Researcher: The target is an RNA 2',3'-cyclic phosphodiesterase from Verrucomicrobiota: MPPVQPSHRLFVSLALPEPCRDALAALMDPIDGVRWTRPEQLHLTLRFLGDTLEQDAQLMIERLSAIRVEPFILPLEATGVFPPKSPPRILWAGLGTAHTRLFQLRQKVDDALLAAGWRGDVRSFEPHITVGRVVNASSKATAAWQQRHRAFAGPPFRVTSFQLMESELHSNGPAHRVYADFKLGD

The starting minibinder is: MKEISSEEFEKKLSELFEEFEELSKFFESLEEVEKALDYFKKKFGPEVFWFFYFSYVEDWLEDFEKERR

Computed backbone of the complex, before any changes:
């Protein structure tokens, strides 16, 4: 019998340039019971994959490598919480409302993953950048945060690539590394 | 290909957070956490579960390990 191939915890994402990371870090006011994302881990997730066998990941890389989308610019603006109608657990920054090219890229990513055999549930894409997680903070504290930053606007940024990222869990937290990189272009 | 609405997603995610918060009061080991995560993956499905895992659990596990020691 062949040996069981290793499994990897994967997600597809866009990295953020340093000026955007700096602008997002300015949202991270000290709040008891909120854990802020490490600036080097800030990203825009296109698709969570989860536990993925090595051979499946290689098929995904092959299909993702064939994607052709021209580089584009995204705004960085707005803040919010998730879930929106219950005690919030996730604090996020948004990408404004004019991001048609982002949705086109996400659709091509989904199509490539499906062609490689991925069988996840599909939902409406709601792009966001997680900046913090509520561990034990009051709804009042998170509401105050939203009010303070309701007009957040950071620098726009150019998207020239996307990544298949691996998450490995260590005793000092998650470590994210680039599993594969995909340049945008014709 | 199955679709899940944003409303259904938000409802399931809220339920998952509530159940996790209650169970987490009683975790004594990583084995118990792993069993609970397997249960949540089956109950809530991959779209809701992996959002929850990558968006919340990874950092929560760091805190859990610190507090156990």
């Amino acid at each position: 019998m062949p040996p069981v191939q290793p499994s990897h915890r994967l997600f597809v994402s866009l990295a953020l340039p340093e000026p955007c990371r700096d602008a997002l870090a300015a949202l991270m006011d000290p709040i008891d019971g909120v854990r802020w994302t490490r600036p080097e881990q800030l990203h825009l997730t296109l698709r969570f994959l989860g536990d993925t066998l090595e051979q499946d990941a290689q098929l995904m890389i092959e299909r993702l490598s064939a994607i052709r989308v021209e580089p584009f610019i995204l705004p960085l603006e707005a803040t919010g919480v998730f879930p929106p109608k219950s005690p919030p657990r996730i604090l996020w920054a948004g990408l404004g409302t004019a991001h048609t090219r982002l949705f086109q890229l996400r659709q091509k990513v989904d199509d490539a993953l499906l062609a490689a055999g991925w069988r996840g549930d599909v939902r409406s894409f709601e792009p966001h950048i997680t900046v913090g997680r509520v561990v034990n903070a009051s709804s009042k504290a998170t509401a105050a945060w939203q009010q303070r930053h309701r007009a957040f606007a950071g620098p726009p940024f150019r998207v020239t690539s996307f990544q298949l990222m691996e998450s490995e869990l260590h005793s000092n937290g998650p470590a994210h590394r680039v599993y594969a990189d995909f340049k945008l272009g014709d | 290909m199955k679709e899940i609405s944003s409303e259904e997603f938000e409802k399931k995610l809220s339920e998952l957070f509530e159940e996790f918060e209650e169970l987490s009061k009683f975790f004594e080991s990583l084995e118990e956490v792993e069993k609970a995560l397997d249960y949540f993956k089956k109950k809530f499905g991959p779209e809701v579960f992996w959002f929850f895992y990558f968006s919340y659990v990874e950092d929560w596990l760091e805190d859990f390990e610190k507090e156990r020691r």

Where does it sit?

Modeller: Its third helix lies across target strands bearing Phe48, Ile90 and His128, bordered by arginines. Its opening loop and first helix meet the target loop around Arg123. All structures and binding effects here are computed predictions, not laboratory measurements.

Researcher: What do Ser6→Asn and Ser55→Asn do?

Modeller: Ser6, in the first helix, hydrogen-bonds to target Glu126; Ser55, in the third, touches target Ile90 and Arg133. Computed binding goes up, and both substitutions stay. Asn6 bonds to target Arg123 and Glu126, and Asn55 to target Thr130. The longer amides probably reach partners that serine cannot.

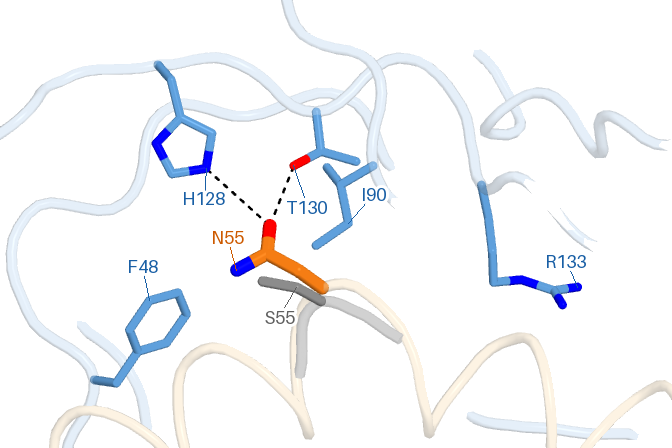
Ser55→Asn near target Ile90, Thr130 and Arg133, with the old side chain gray, the new orange and the target blue. Throughout, dashed lines are the polar contacts of just the one model drawn; the text counts only contacts that most of the models share.

Researcher: And Met1→Gln with Ile4→Leu, in the opening loop?

Modeller: Met1 rests against target Leu114 and Val122, Ile4 against target Arg123. The pair is expected to reduce affinity and is dropped. Gln1 bonds to the backbone of target Gly120, but packing against Leu114 and Arg123 disappears, perhaps loosening the loop.

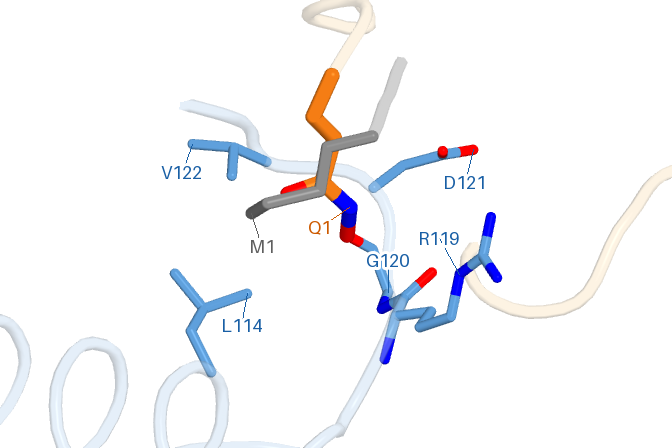
Met1→Gln near target Leu114, Gly120 and Val122.

Researcher: What about Ser14→Phe and Trp50→Thr?

Modeller: Ser14 touches target Pro83, while third-helix Trp50 covers target Arg9, Phe48, Gly50 and Asp51. Computed binding goes down sharply. No reliable pose emerges, so blaming the lost ring is only a guess.

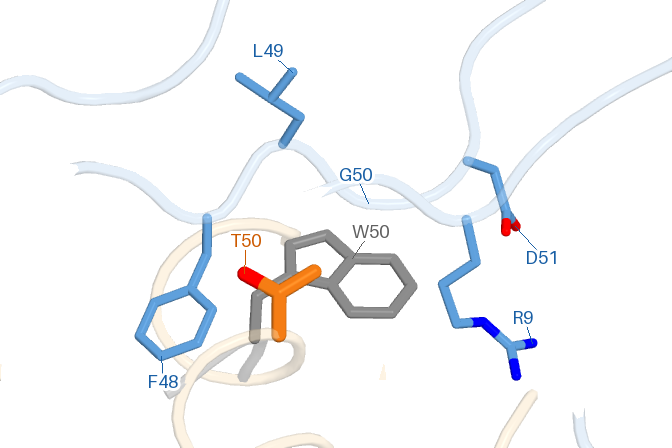
Trp50→Thr near target Arg9, Phe48 and Asp51.

Researcher: Glu10→Gly and Glu18→Phe?

Modeller: Glu10 touches target Pro84, close to the like-charged target Glu126; Glu18 has no lasting partner. Both are predicted to be tolerated, leaving the running best unchanged. Gly10 only grazes the target, and Phe18 finds nothing to hold.

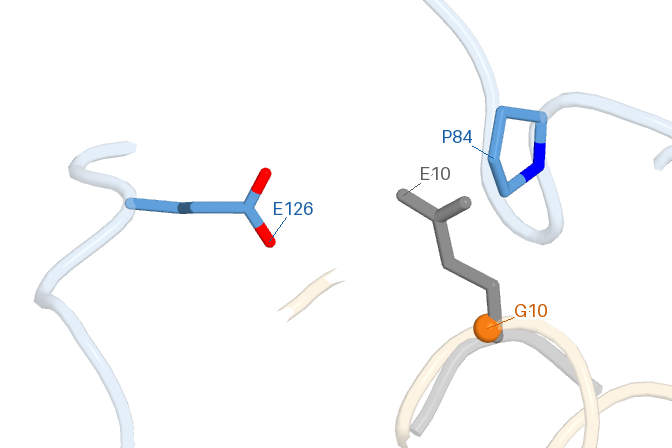
Glu10→Gly near target Pro84 and Glu126.

Researcher: Asn6→Thr with Trp50→Lys?

Modeller: Asn6 links target Arg123 and Glu126, and Trp50 spans the patch around target Gly50. This trial is predicted to be very damaging. Thr6 merely brushes Arg123. Lys50 bonds to the backbone of target Phe48, but a thin chain probably cannot replace a broad ring.

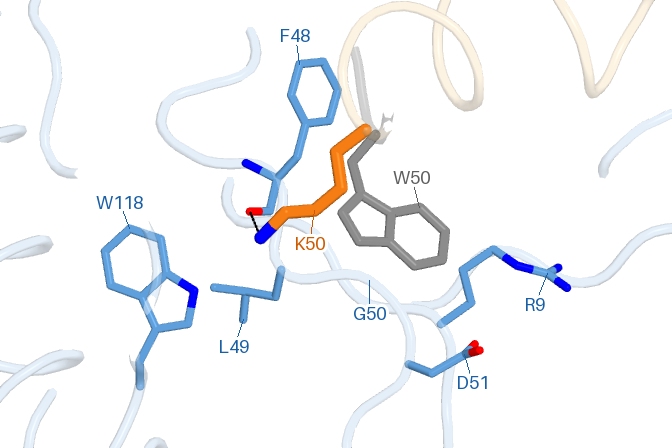
Trp50→Lys near target Arg9, Phe48 and Leu49.

Researcher: How do Glu10→Asn and Asp59→Gly fare?

Modeller: Glu10 still sits by target Pro84 and Glu126, and third-helix Asp59 leans on target Arg133. The pair is expected to enhance affinity and joins the running best. Asn10 keeps Pro84 without the charge repulsion, while the Gly59 backbone bonds to Arg133. Either could explain the gain, though removing that charge earlier brought no net benefit.

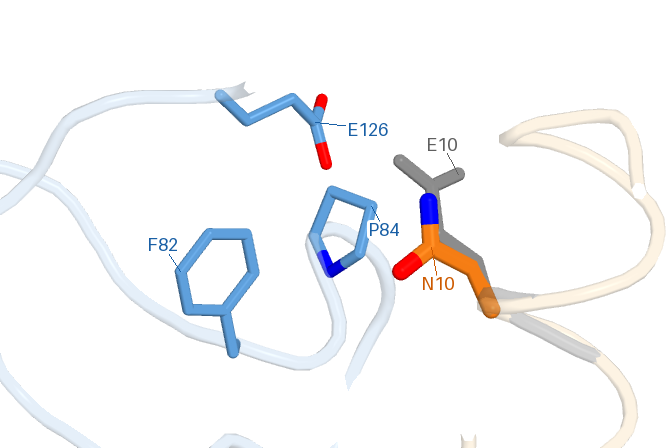
Glu10→Asn near target Phe82, Pro84 and Glu126.

Researcher: Asn6→His and Glu58→Thr?

Modeller: Asn6 bonds to target Arg123 and Glu126, third-helix Glu58 to target Ser167 and His176. Computed binding goes down. Both replacements still touch the target, but those hydrogen bonds vanish, which is the likely cost.

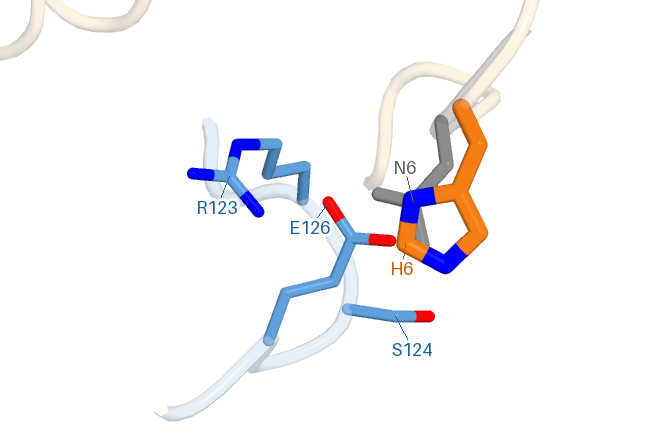
Asn6→His near target Arg123, Ser124 and Glu126.

Researcher: What about Asn6→Asp with Ser24→Lys?

Modeller: Asn6 has those same partners, and Ser24 has no stable one. The trial is expected to reduce affinity greatly. Asp6 forms a salt bridge with target Arg123 but loses target Glu126; Lys24 skims target Val135. A neutral amide may suit this mixed-charge spot better than an acid.

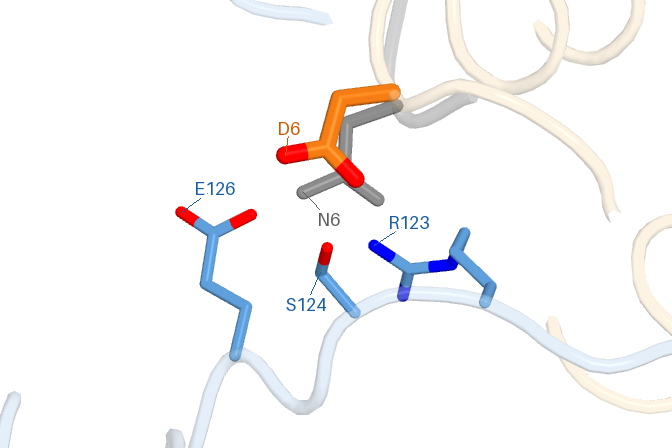
Asn6→Asp near target Arg123 and Glu126.

Researcher: Met1→Glu and Asn55→Arg?

Modeller: Met1 contacts target Leu114 and Val122, Asn55 target Ile90 and Thr130. Computed binding goes down steeply. Glu1 lets go of the hydrophobic patch. Arg55 bonds to target His43, Thr45 and Thr130, but those bonds may not repay burying a bulky, charged group.

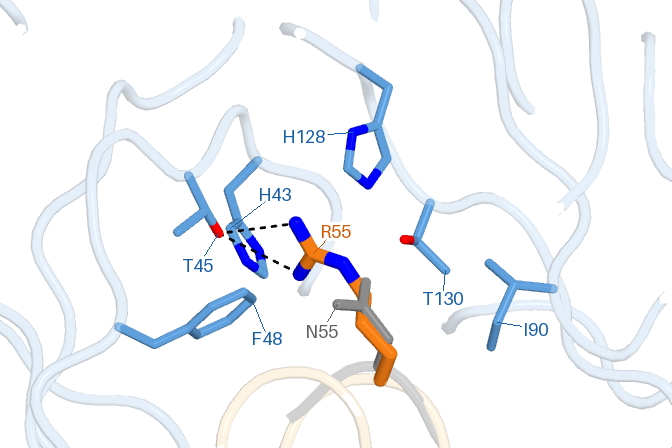
Asn55→Arg near target His43, Thr45 and Thr130.

Researcher: And Phe9→Ile with Pro46→Glu?

Modeller: First-helix Phe9 lies against target Arg123, third-helix Pro46 against target Asp121. Together they are predicted to be damaging. Ile9 shifts to target Ser124 and Phe125, Glu46 holds nothing, and the opening loop loses contacts. Repulsion from Asp121 may contribute.

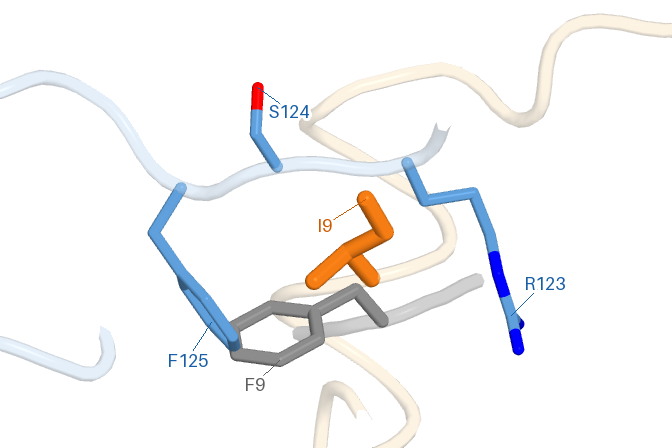
Phe9→Ile near target Arg123, Ser124 and Phe125.

Researcher: Glu3→Ile and Glu65→Leu?

Modeller: Glu3 only grazes target Val122, and Glu65, late in the third helix, target Ser171. The pair is predicted to be advantageous and is carried forward. Ile3 remains peripheral, but Leu65 settles against Ser171 and binder Leu30 meets target Leu169, suggesting a snugger edge to the interface.

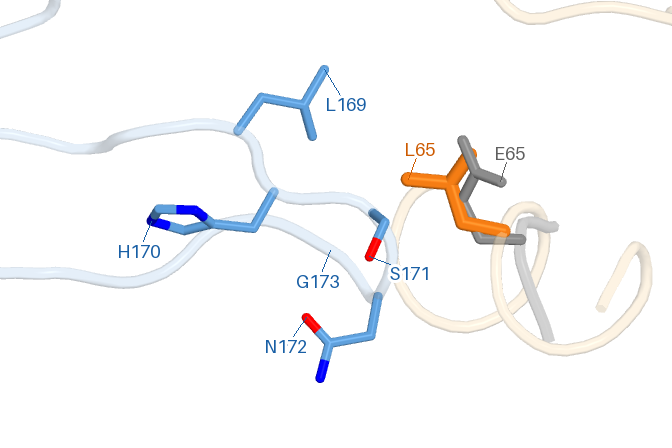
Glu65→Leu near target Leu169, Ser171 and Asn172.

Researcher: What happens with Phe51→Ala and Glu58→Leu?

Modeller: Phe51 nestles among target Phe48, Phe82, Ile90 and His128; Glu58 bonds to target Ser167 and His176. Computed binding goes down. Ala51 reaches only Phe48, and the Leu58 side chain cannot hydrogen-bond, so either loss could be responsible.

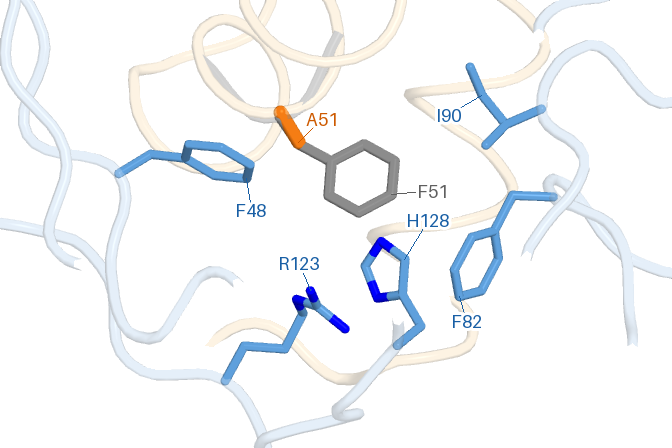
Phe51→Ala near target Phe48, Phe82, Ile90 and His128.

Researcher: Glu21→Tyr with Arg69→Lys?

Modeller: First-helix Glu21 pairs with target Arg89, and terminal Arg69 brushes target Asn172. Computed binding holds about level, and neither is kept. Both replacements make only glancing contact, suggesting that the salt bridge is dispensable.

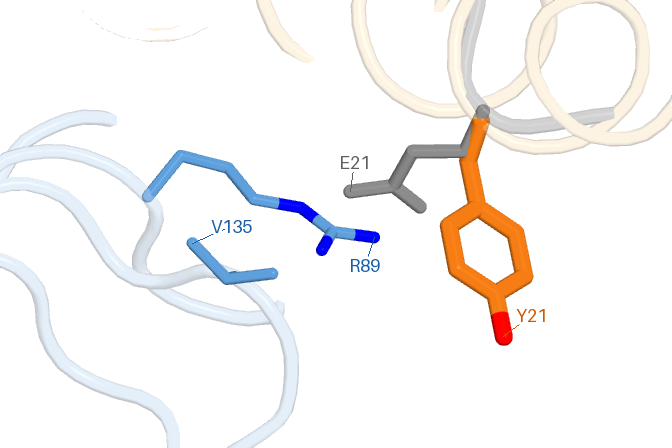
Glu21→Tyr near target Arg89 and Val135.

Researcher: Phe9→Asp and Glu47→Asp?

Modeller: Phe9 touches target Arg123, and third-helix Glu47 forms salt bridges with target Arg47 and Arg123. These substitutions are expected to reduce affinity. Asp9 disengages, while Asp47 loses both bridges, probably for lack of reach. It bonds to the backbone of target Asp121, close to that residue's negative charge.

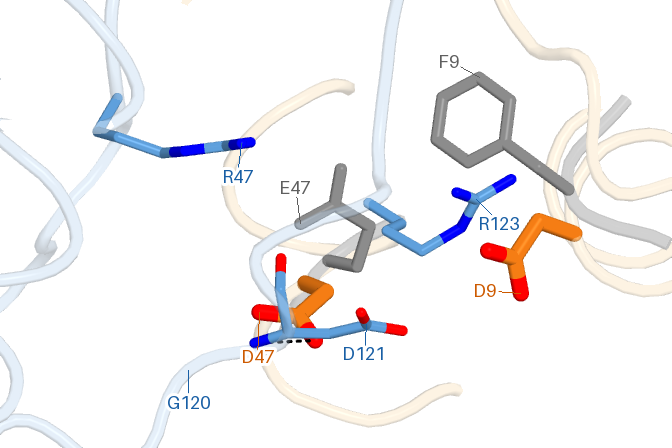
Glu47→Asp and Phe9→Asp with target Arg47, Asp121 and Arg123.

Researcher: How about Phe9→His and Arg69→Ala?

Modeller: Phe9 rests on target Arg123; Arg69 hardly reaches target Asn172. The pair is predicted to be tolerated, without displacing the running best. Ala69 has no lasting contact, and His9 both lies against Arg123 and bonds to it. A flat ring may be what counts here.

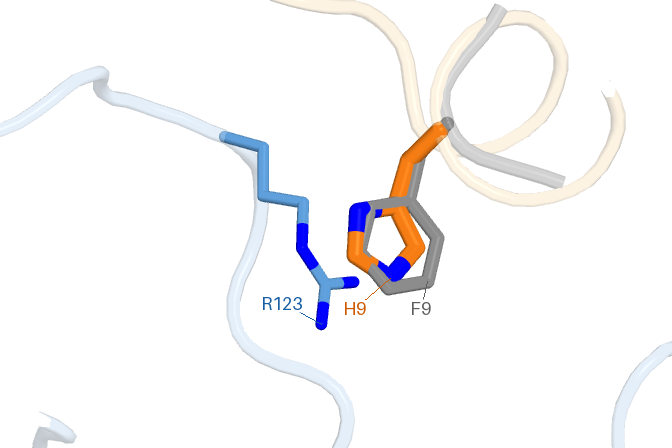
Phe9→His beside target Arg123.

Researcher: Asn6→Tyr with Gly59→Glu?

Modeller: Asn6 now bonds to target Arg123 and touches target Glu126, while the Gly59 backbone bonds to target Arg133. The trial is predicted to be damaging. Glu59 adds a salt bridge to Arg133 and a bond to target Thr37, but Tyr6 loses Arg123 and binder Leu65 leaves target Ser171. Those losses may outweigh the gains.

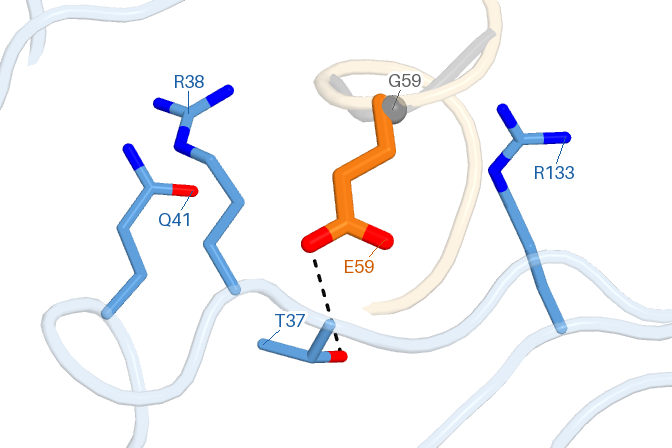
Gly59→Glu near target Thr37 and Arg133.

Researcher: Ser14→Glu and Leu65→Ile?

Modeller: Ser14 bonds to target Ser86, and Leu65 sits against target Ser171. Computed binding is essentially unchanged, so neither stays. Glu14 gains a salt bridge with target Arg89 while Ile65 only skims the nearby loop, possibly an even trade.

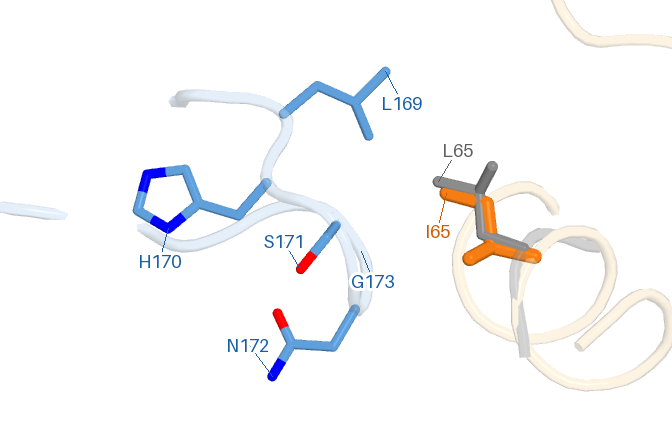
Leu65→Ile near target Leu169, Ser171 and Asn172.

Researcher: And Trp60→Phe with Leu65→Ile?

Modeller: Trp60 scarcely meets target Arg133, and Leu65 contacts target Ser171. Both are predicted to be tolerated, but are not adopted. Phe60 stays marginal and Ile65 moves onto target Asn172, apparently swapping one edge contact for another.

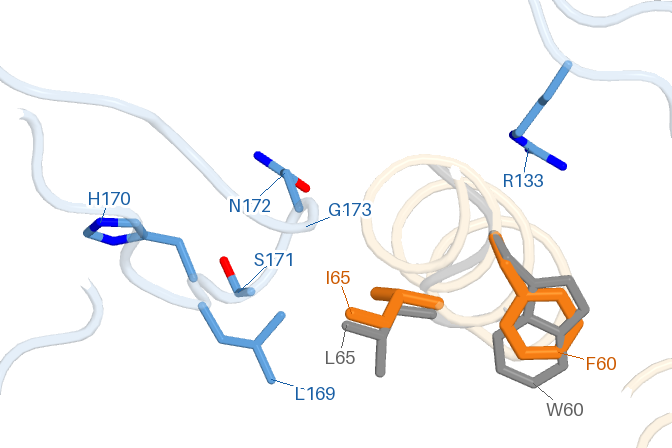
Leu65→Ile and Trp60→Phe with target Arg133, Ser171 and Asn172.

Researcher: Which design is best overall?

Modeller: The one carrying Glu3→Ile, Ser6→Asn, Glu10→Asn, Ser55→Asn, Asp59→Gly and Glu65→Leu. Computed binding goes up greatly from the start, and the interface is confidently predicted. Its sequence is: MKIISNEEFNKKLSELFEEFEELSKFFESLEEVEKALDYFKKKFGPEVFWFFYFNYVEGWLEDFLKERR

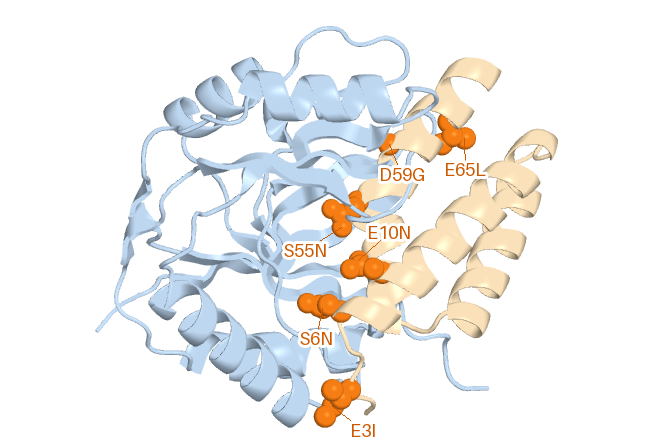
The final complex, with the target pale blue, the binder pale orange and side chains that differ from the start as orange spheres.

Researcher: What does this target want from a binder?

Modeller: Substitutions come in pairs here, so individual roles are inferred. In the binder's third helix, the predictions favor large aromatics at 50 and 51 around target Phe48, and asparagine at 55 by target Thr130. They also favor glutamate at 47, reaching target Arg47 and Arg123, and at 58, reaching target Ser167 and His176.

Along the target's Arg123 loop, they favor methionine at binder position 1, asparagine at 6 and a flat ring at 9. A neutral residue at 10, glycine at 59 and a branched hydrophobic residue at 65 also fit.

They disfavor shrinking the aromatic anchors, shortening Glu47, replacing Asn6 or putting arginine at 55. Although the site is rich in arginines, an extra salt bridge does not guarantee better predicted binding.